Researcher: A lone tyrosine sits on a strand at the site of interest in our target, a bacterial oxidoreductase sequence that may be just one domain. The binder is a nanobody, and numbering runs sequentially along each chain, without an antibody scheme.

Target: MSNIQDKVVIITGASSGIGEATAKELASKGAKLVLAARREDRLQKLQAKIEKSGGKAVYKVTLRLSRGRIT

Starting binder: QVQLQESGGGLVMTGGSLRLSCAVSGRTDSIHSVAWFRQAPGKEREFVSGMPLYIDLPYSADSVKDRFTISRDKTKNTVYLQMNSLKPEDTAVYYCAAQSASRRRMSTDPDDFDYWGQGTQVTVSS

This is the structural model for those sequences.
Amino acid sequence: MSNIQDKVVIITGASSGIGEATAKELASKGAKLVLAARREDRLQKLQAKIEKSGGKAVYKVTLRLSRGRIT
Amino acid sequence: QVQLQESGGGLVMTGGSLRLSCAVSGRTDSIHSVAWFRQAPGKEREFVSGMPLYIDLPYSADSVKDRFTISRDKTKNTVYLQMNSLKPEDTAVYYCAAQSASRRRMSTDPDDFDYWGQGTQVTVSS
């Protein structure tokens, strides 16, 4: 997985401990991230951490009771 | 600080195509996402298609995703909506909207967009 520079990666469950660690590692290798989870406050904090470290990420709040799909 | 100007609307027959343009001017480095919304008479403004600019990942409402394509020309600071296979249900005023640089949320909610154009009318006749 050494060549992920500028690839777009979608991380579901991104606000979990494993999801957060995965997001930070991939961003450090140059991936562009879509962070998906249910908790907006946690997504905002993770996105800010990644951006502060020079990474690129956006986030999407997923809700089980609606369509629940990342679009 | 940021101005959005839509163009390309008009009258078209069912099955036809139109290409809408959204020219972005002013402090263009202060925006990170552009989206298209539409509003038919008597209905709420609804999301059509959007794109976070710095990851270039288009996303669209299910009702249009096979027919409409959002794209951009970085050199002209312009975002496009290519609309194919148009139906009478697509008749609406189409708005371009932008999120400020401080927002990193992929959203379909009009309240998450800070800048709006004046709109362009699309009318699809049978």

How do they meet?

Modeller: All structures and binding changes here are computed, and no measurement confirms them. That tyrosine is the target's Tyr59. In the binder's CDR3, Arg104 and Met106 form backbone hydrogen bonds with it, while Arg104 and Arg105 form salt bridges with the target's helical Glu51 and Glu40, respectively. In CDR2, Tyr54, Ile55 and Leu57 cover the target's Val8, Lys32, Lys56 and Val58. Each step is compared with the reference, the best design so far.

Researcher: Explain what R105K does to predicted binding.

Modeller: It enhances it, and becomes the reference. Like arginine, lysine pairs with the target's Glu40 and lies against Tyr59. It gives up Val61 but fits snugly against Glu40, so the shorter cation may suit this spot better.

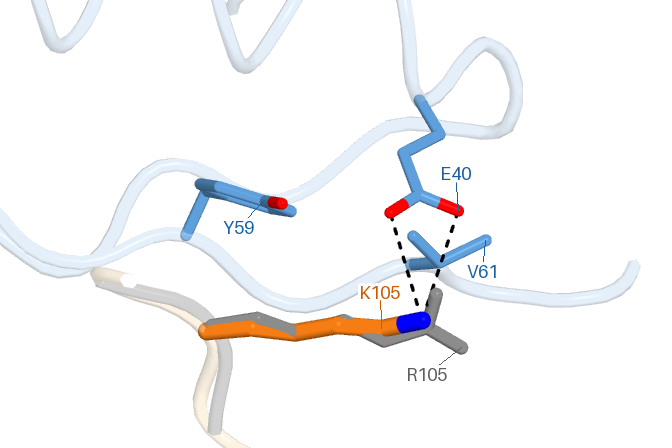
R105K near the target's Glu40, Tyr59 and Val61, with the old side chain gray, the new orange and target residues blue. Here and below, any dashes link polar atoms that lie close in one sampled model; the text follows the consensus of the predictions, so the two can differ.

Researcher: Does K105L+M106I give better predicted affinity?

Modeller: No, far poorer, with no reliable placement on the target. Leucine cannot keep the salt bridge to Glu40, and branched isoleucine replaces a flexible methionine that reached the target's Val34. Either could be responsible.

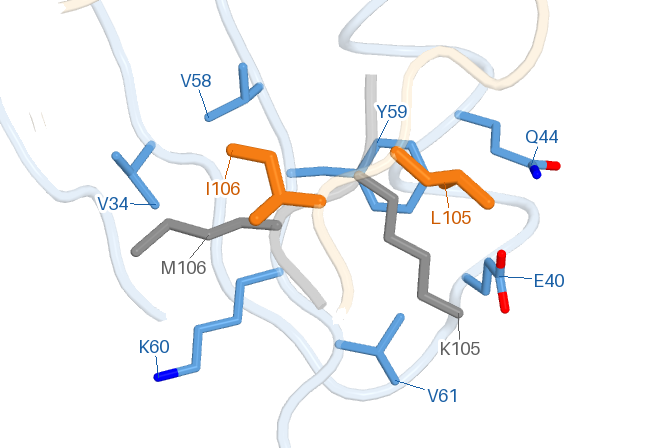
K105L+M106I overlaid on the reference pose near the target's Val34, Glu40 and Tyr59.

Researcher: Should H32N+A101R+M106F bind worse than the reference?

Modeller: Yes, far worse in the prediction, which finds no convincing pose. The binder's His32, in CDR1, and Ala101, in CDR3, have no steady target contacts. Crowding by phenylalanine near the target's Val34 is plausible, but not isolated.

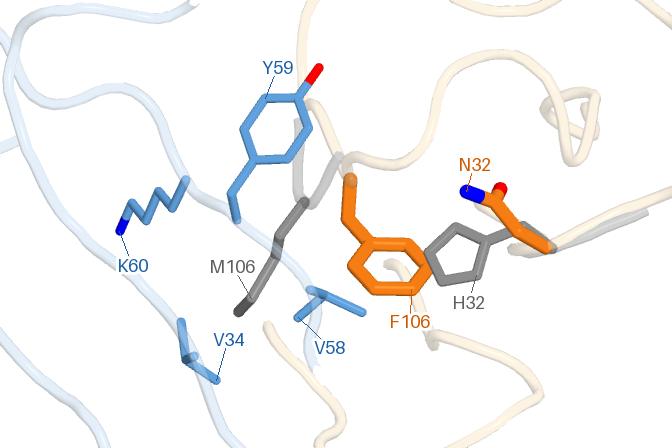
H32N and M106F overlaid on the reference pose near the target's Val34, Val58 and Tyr59.

Researcher: Which is predicted to bind more tightly, P52F+I55Q+L57S or the reference?

Modeller: The reference, by far; the variant's placement is uncertain. The binder's Pro52 and Ile55 rest on the target's Val58, and Leu57 on Val8. Polar glutamine and serine probably cover these strand valines poorly, and phenylalanine may also reshape CDR2.

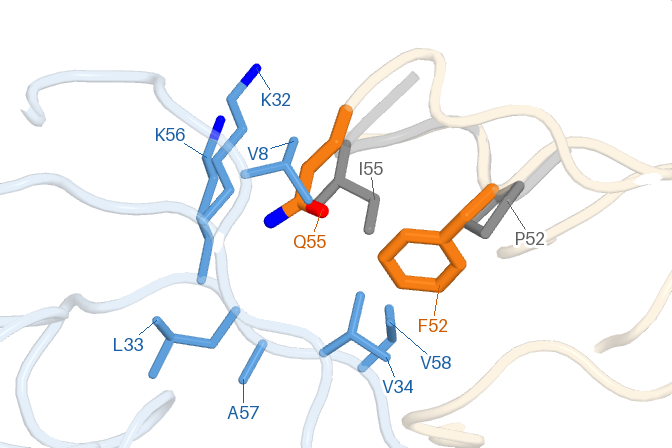
P52F and I55Q overlaid on the reference pose near the target's Val8, Lys32 and Val58.

Researcher: Would Y54R+L57G+K105I be a gain or a loss?

Modeller: A large predicted loss, without a dependable pose. Arginine brings positive charge where Tyr54 lay against the target's Lys56, glycine removes the side chain covering Val8, and isoleucine cannot pair with Glu40. Their effects cannot be separated.

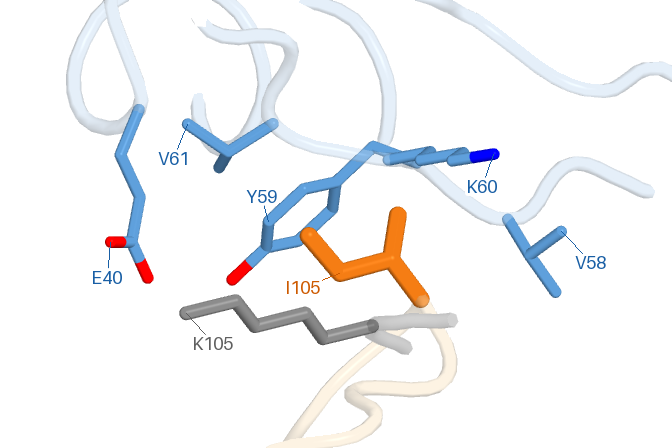
K105I overlaid on the reference pose near the target's Glu40 and Tyr59.

Researcher: Where does Y54W stand?

Modeller: About level in predicted binding, so the reference stays. Tyrosine touches the target's Lys56 and Val58 and hydrogen-bonds to its Ala57 backbone. Tryptophan keeps only Val58, and the contacts do not explain why that costs so little.

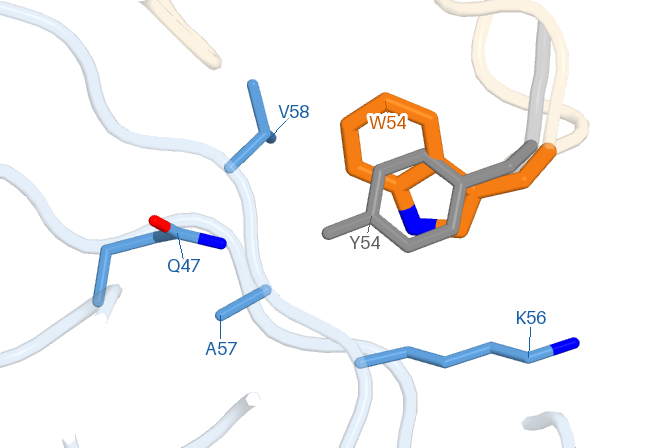
Y54W near the target's Lys56, Ala57 and Val58.

Researcher: What does Y54T+L57E do to binding?

Modeller: It is predicted to impair it severely, leaving no credible pose. Threonine may be too short to match tyrosine's reach to the target's Lys56, and glutamate puts a charge where leucine met the nonpolar Val8.

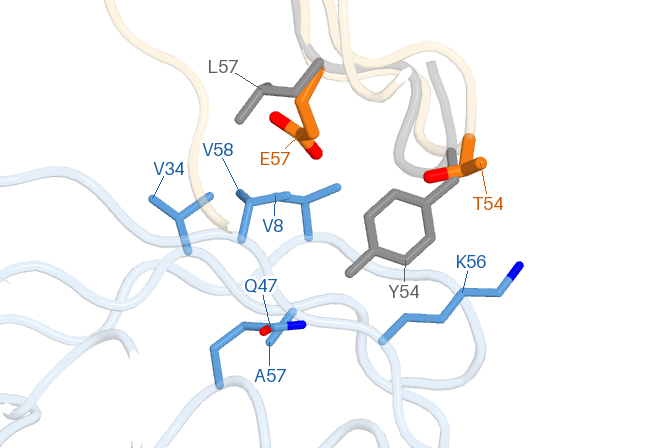
Y54T+L57E overlaid on the reference pose near the target's Val8, Lys56 and Val58.

Researcher: Does L57E+R104K+K105N improve affinity?

Modeller: No, predicted affinity is far poorer and the arrangement unresolved. Glutamate again replaces the leucine facing the target's Val8. Lys104 retains the charge that paired with Glu51, though with less reach, while Asn105 loses the charge for Glu40.

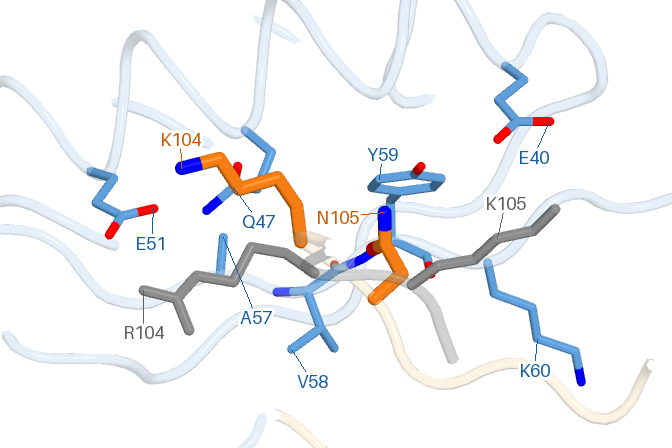
R104K and K105N overlaid on the reference pose near the target's Glu40, Glu51 and Tyr59.

Researcher: Should H32N+Y54L bind worse?

Modeller: No, it is expected to bind better, and both replacements carry forward. Unlike histidine, Asn32 grazes the target's Val58. Leu54 keeps contact with Lys56 but loses Val58 and the hydrogen bond to the target's Ala57. These contacts do not explain the gain, and neither replacement can be credited alone.

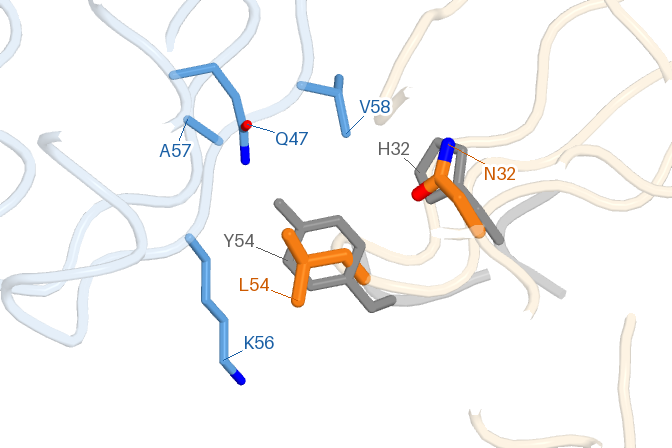
H32N+Y54L near the target's Lys56, Ala57 and Val58.

Researcher: Compare I55V+R103L+M106F with the reference: which binds more tightly?

Modeller: The reference, by a wide predicted margin; the variant has no settled position. Valine shortens a side chain spanning the target's Lys32, Lys56 and Val58, and phenylalanine adds rigid bulk near Val34. The binder's Arg103 only brushes Tyr59, but its replacement could matter too.

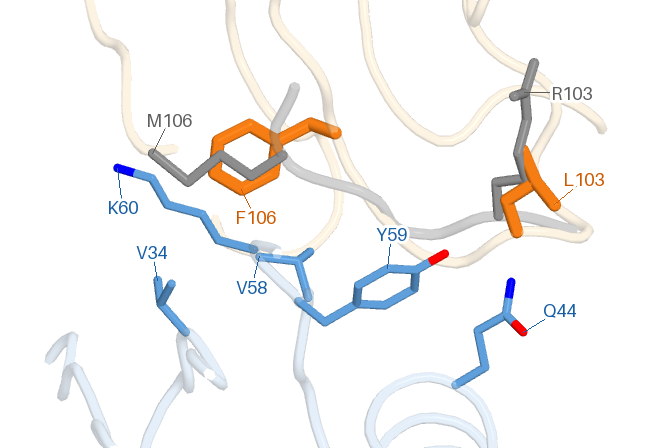
R103L and M106F overlaid on the reference pose near the target's Val34, Val58 and Tyr59.

Researcher: Is S33A+L54W+L57Y a gain or a loss?

Modeller: A large computed loss, with no trustworthy pose. The binder's Ser33, in CDR1, has no steady target contact, while big rings replace the leucines facing the target's Lys56 and Val8. CDR2 may not accommodate them here, or the serine may support the binder's own shape.

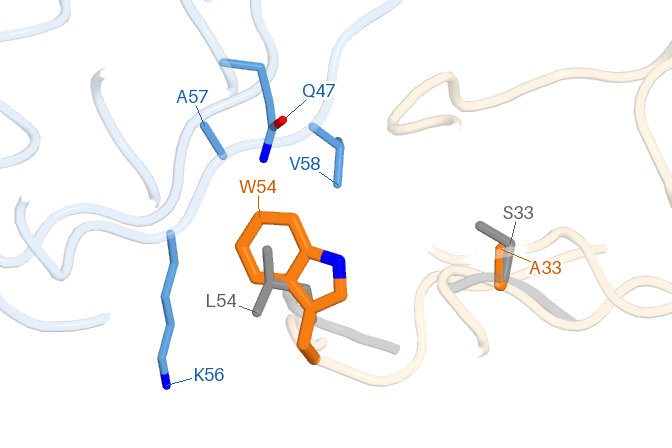
S33A and L54W overlaid on the reference pose near the target's Lys56, Ala57 and Val58.

Researcher: Where does L57A+K105I stand?

Modeller: Far behind in the prediction, and it cannot be placed reliably. Alanine offers the target's Val8 less surface than leucine, and isoleucine removes the charge facing Glu40, so both loops probably lose grip.

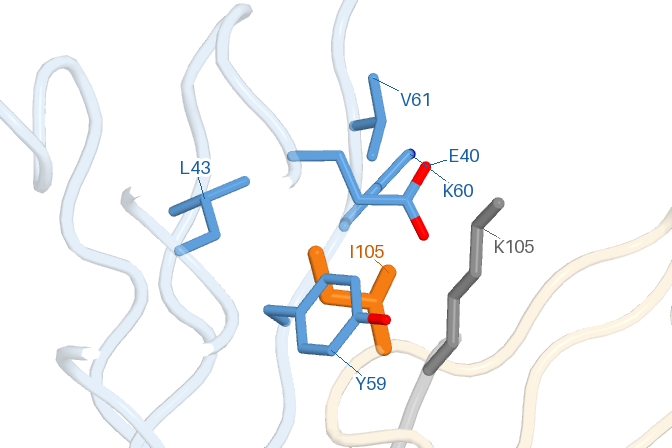
K105I overlaid on the reference pose near the target's Glu40, Tyr59 and Val61.

Researcher: Explain what I55F+R104S does to binding.

Modeller: It impairs predicted binding. Phe55 keeps isoleucine's contacts and adds the target's Val8, Leu33 and Ala57. Ser104 retains the backbone bond to Tyr59 and hydrogen-bonds to Gln47, but loses arginine's salt bridge with Glu51. That loss may outweigh the added contacts, though the ring could also fit awkwardly.

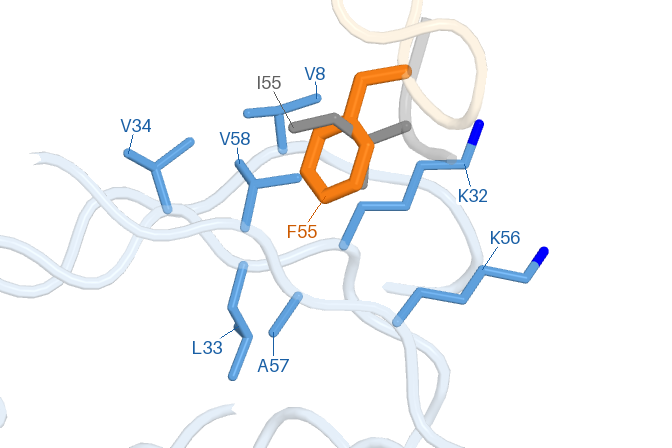
I55F near the target's Val8, Lys32, Leu33 and Val58.

Researcher: Does L57Y alone give better affinity?

Modeller: No, poorer predicted affinity. Leucine touches only the target's Val8, whereas tyrosine also reaches Ile10 and Val34. CDR3 gains contacts too, but the binder's Ile55 loses Lys56. The ring may shift CDR2 unfavorably; more contact need not mean a better fit.

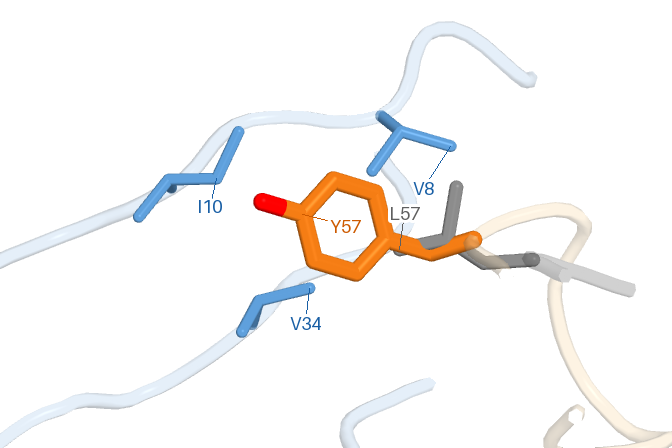
L57Y near the target's Val8, Ile10 and Val34.

Researcher: Should L54K bind worse?

Modeller: Yes, far worse by prediction, with no well-defined pose. Leucine lies against the target's Lys56, in a loop, and lysine there would bring like charges together. Repulsion is a reasonable inference, consistent with the earlier Arg54 variant.

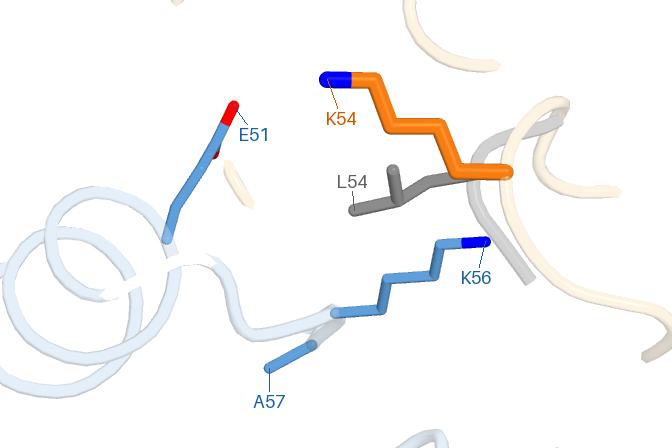
L54K overlaid on the reference pose near the target's Glu51, Lys56 and Ala57.

Researcher: Which binds more tightly, P52L+L54W+L57Y or the reference?

Modeller: The variant is predicted to, and becomes the reference. Leu52 rests on the target's Val58, which proline only skimmed. Trp54 keeps Lys56, adds Glu51 and hydrogen-bonds to the Ala57 backbone. Tyr57 stays on Val8, while the binder's Met106 trades Val34 for Lys60. The same rings fared badly with S33A and Pro52, so Leu52 may help seat them, although keeping Ser33 could also matter.

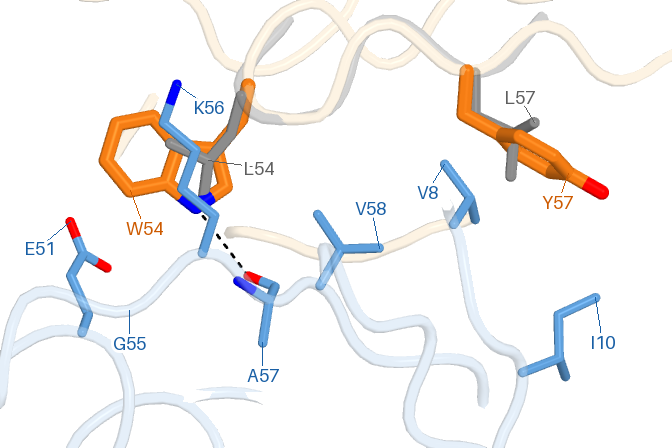
L54W and L57Y near the target's Val8, Glu51, Lys56 and Ala57.

Researcher: Would L52Y+R104S+K105Y be a gain or a loss?

Modeller: A large predicted loss, and the pose becomes doubtful. The charges that paired with the target's Glu51 and Glu40 both disappear, and a bulkier ring replaces leucine at Val58. Losing the salt bridges is a likely contributor.

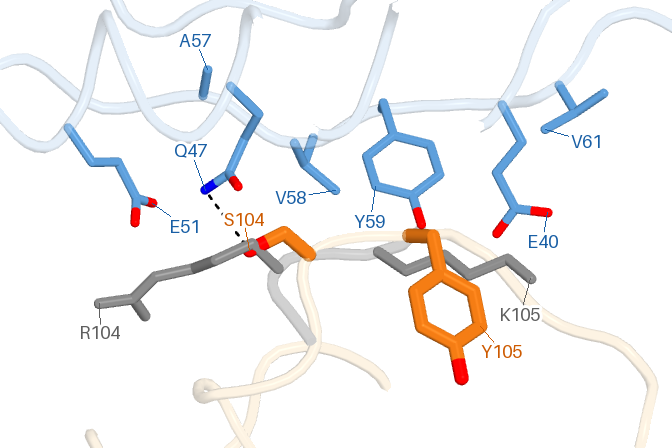
R104S and K105Y overlaid on the reference pose near the target's Glu40, Glu51 and Tyr59.

Researcher: Where does N32E+I55P+Y57F stand?

Modeller: Far behind in modelled binding. Glu32 loses asparagine's light touch on the target's Val58, while Phe57 keeps Val8. Pro55 meets Val8 and Lys32 but abandons Lys56 and Val58. The binder's Trp54 loses Glu51 and its hydrogen bond, and Arg104 comes near the like-charged Lys56. Proline may distort CDR2, though it is not tested alone.

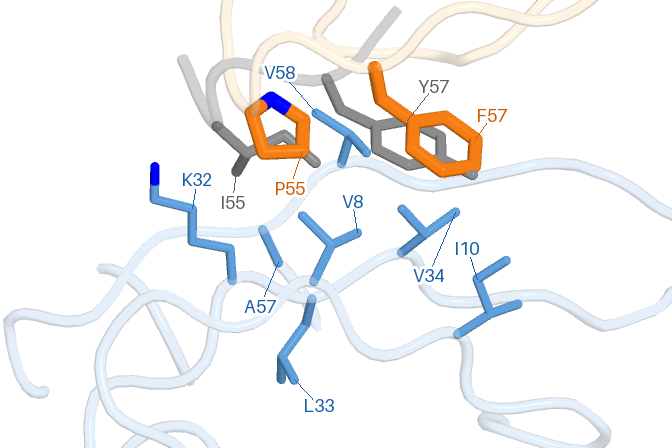
I55P and Y57F near the target's Val8, Lys32 and Val58.

Researcher: What does W54Y+K105R+M106I do to binding?

Modeller: It greatly impairs predicted binding. Tyr54 keeps the target's Lys56 but loses Glu51 and the bond to Ala57. Arg105 retains Glu40 and Tyr59, though arginine fared worse than lysine earlier. Ile106 keeps methionine's contacts and adds Val58. The losses at binder position 54 may contribute, but the contacts hardly explain so large a drop.

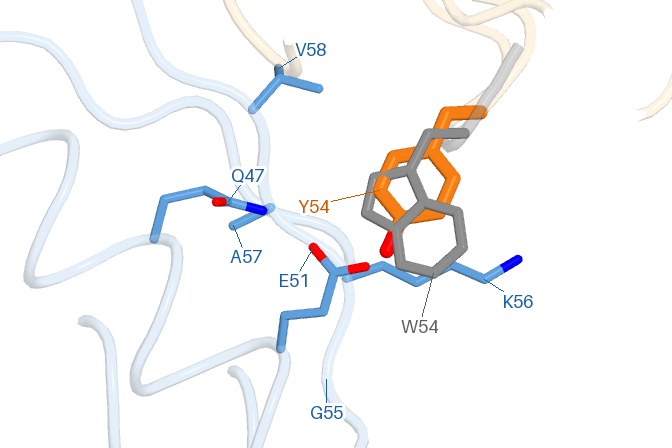
W54Y near the target's Glu51, Lys56 and Ala57.

Researcher: Which design is best overall?

Modeller: The one carrying H32N+P52L+Y54W+L57Y+R105K relative to the start. It is predicted to bind far better than the starting binder, with moderate confidence in its interface.

Final binder: QVQLQESGGGLVMTGGSLRLSCAVSGRTDSINSVAWFRQAPGKEREFVSGMLLWIDYPYSADSVKDRFTISRDKTKNTVYLQMNSLKPEDTAVYYCAAQSASRRKMSTDPDDFDYWGQGTQVTVSS

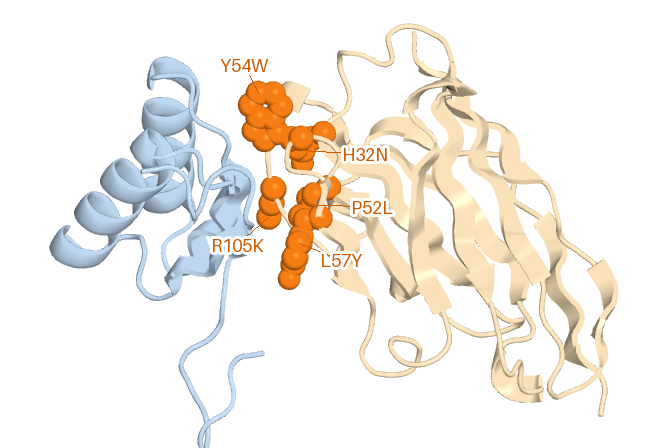
The final complex, with the target pale blue, the binder pale orange and side chains that differ from the start as orange spheres.

Researcher: What does this target want from a binder?

Modeller: The predictions favor a CDR3 that hydrogen-bonds through its backbone to the target's Tyr59 and presents positive charges, Arg104 for Glu51 and Lys105 for Glu40. They also favor keeping flexible Met106, although it was only replaced alongside other residues.

In CDR2 they favor hydrophobic side chains that fit together: Leu52 and Ile55 over the target's Val58, Trp54 against Glu51 and Lys56 with a hydrogen bond to the Ala57 backbone, and Tyr57 over Val8. That tyrosine depends on its neighbors, since alone it is a predicted loss.

They disfavor positive charge at binder position 54 and, on evidence from combined replacements, neutral residues at 104 or 105, glutamine or proline at 55, and small or charged side chains at 57.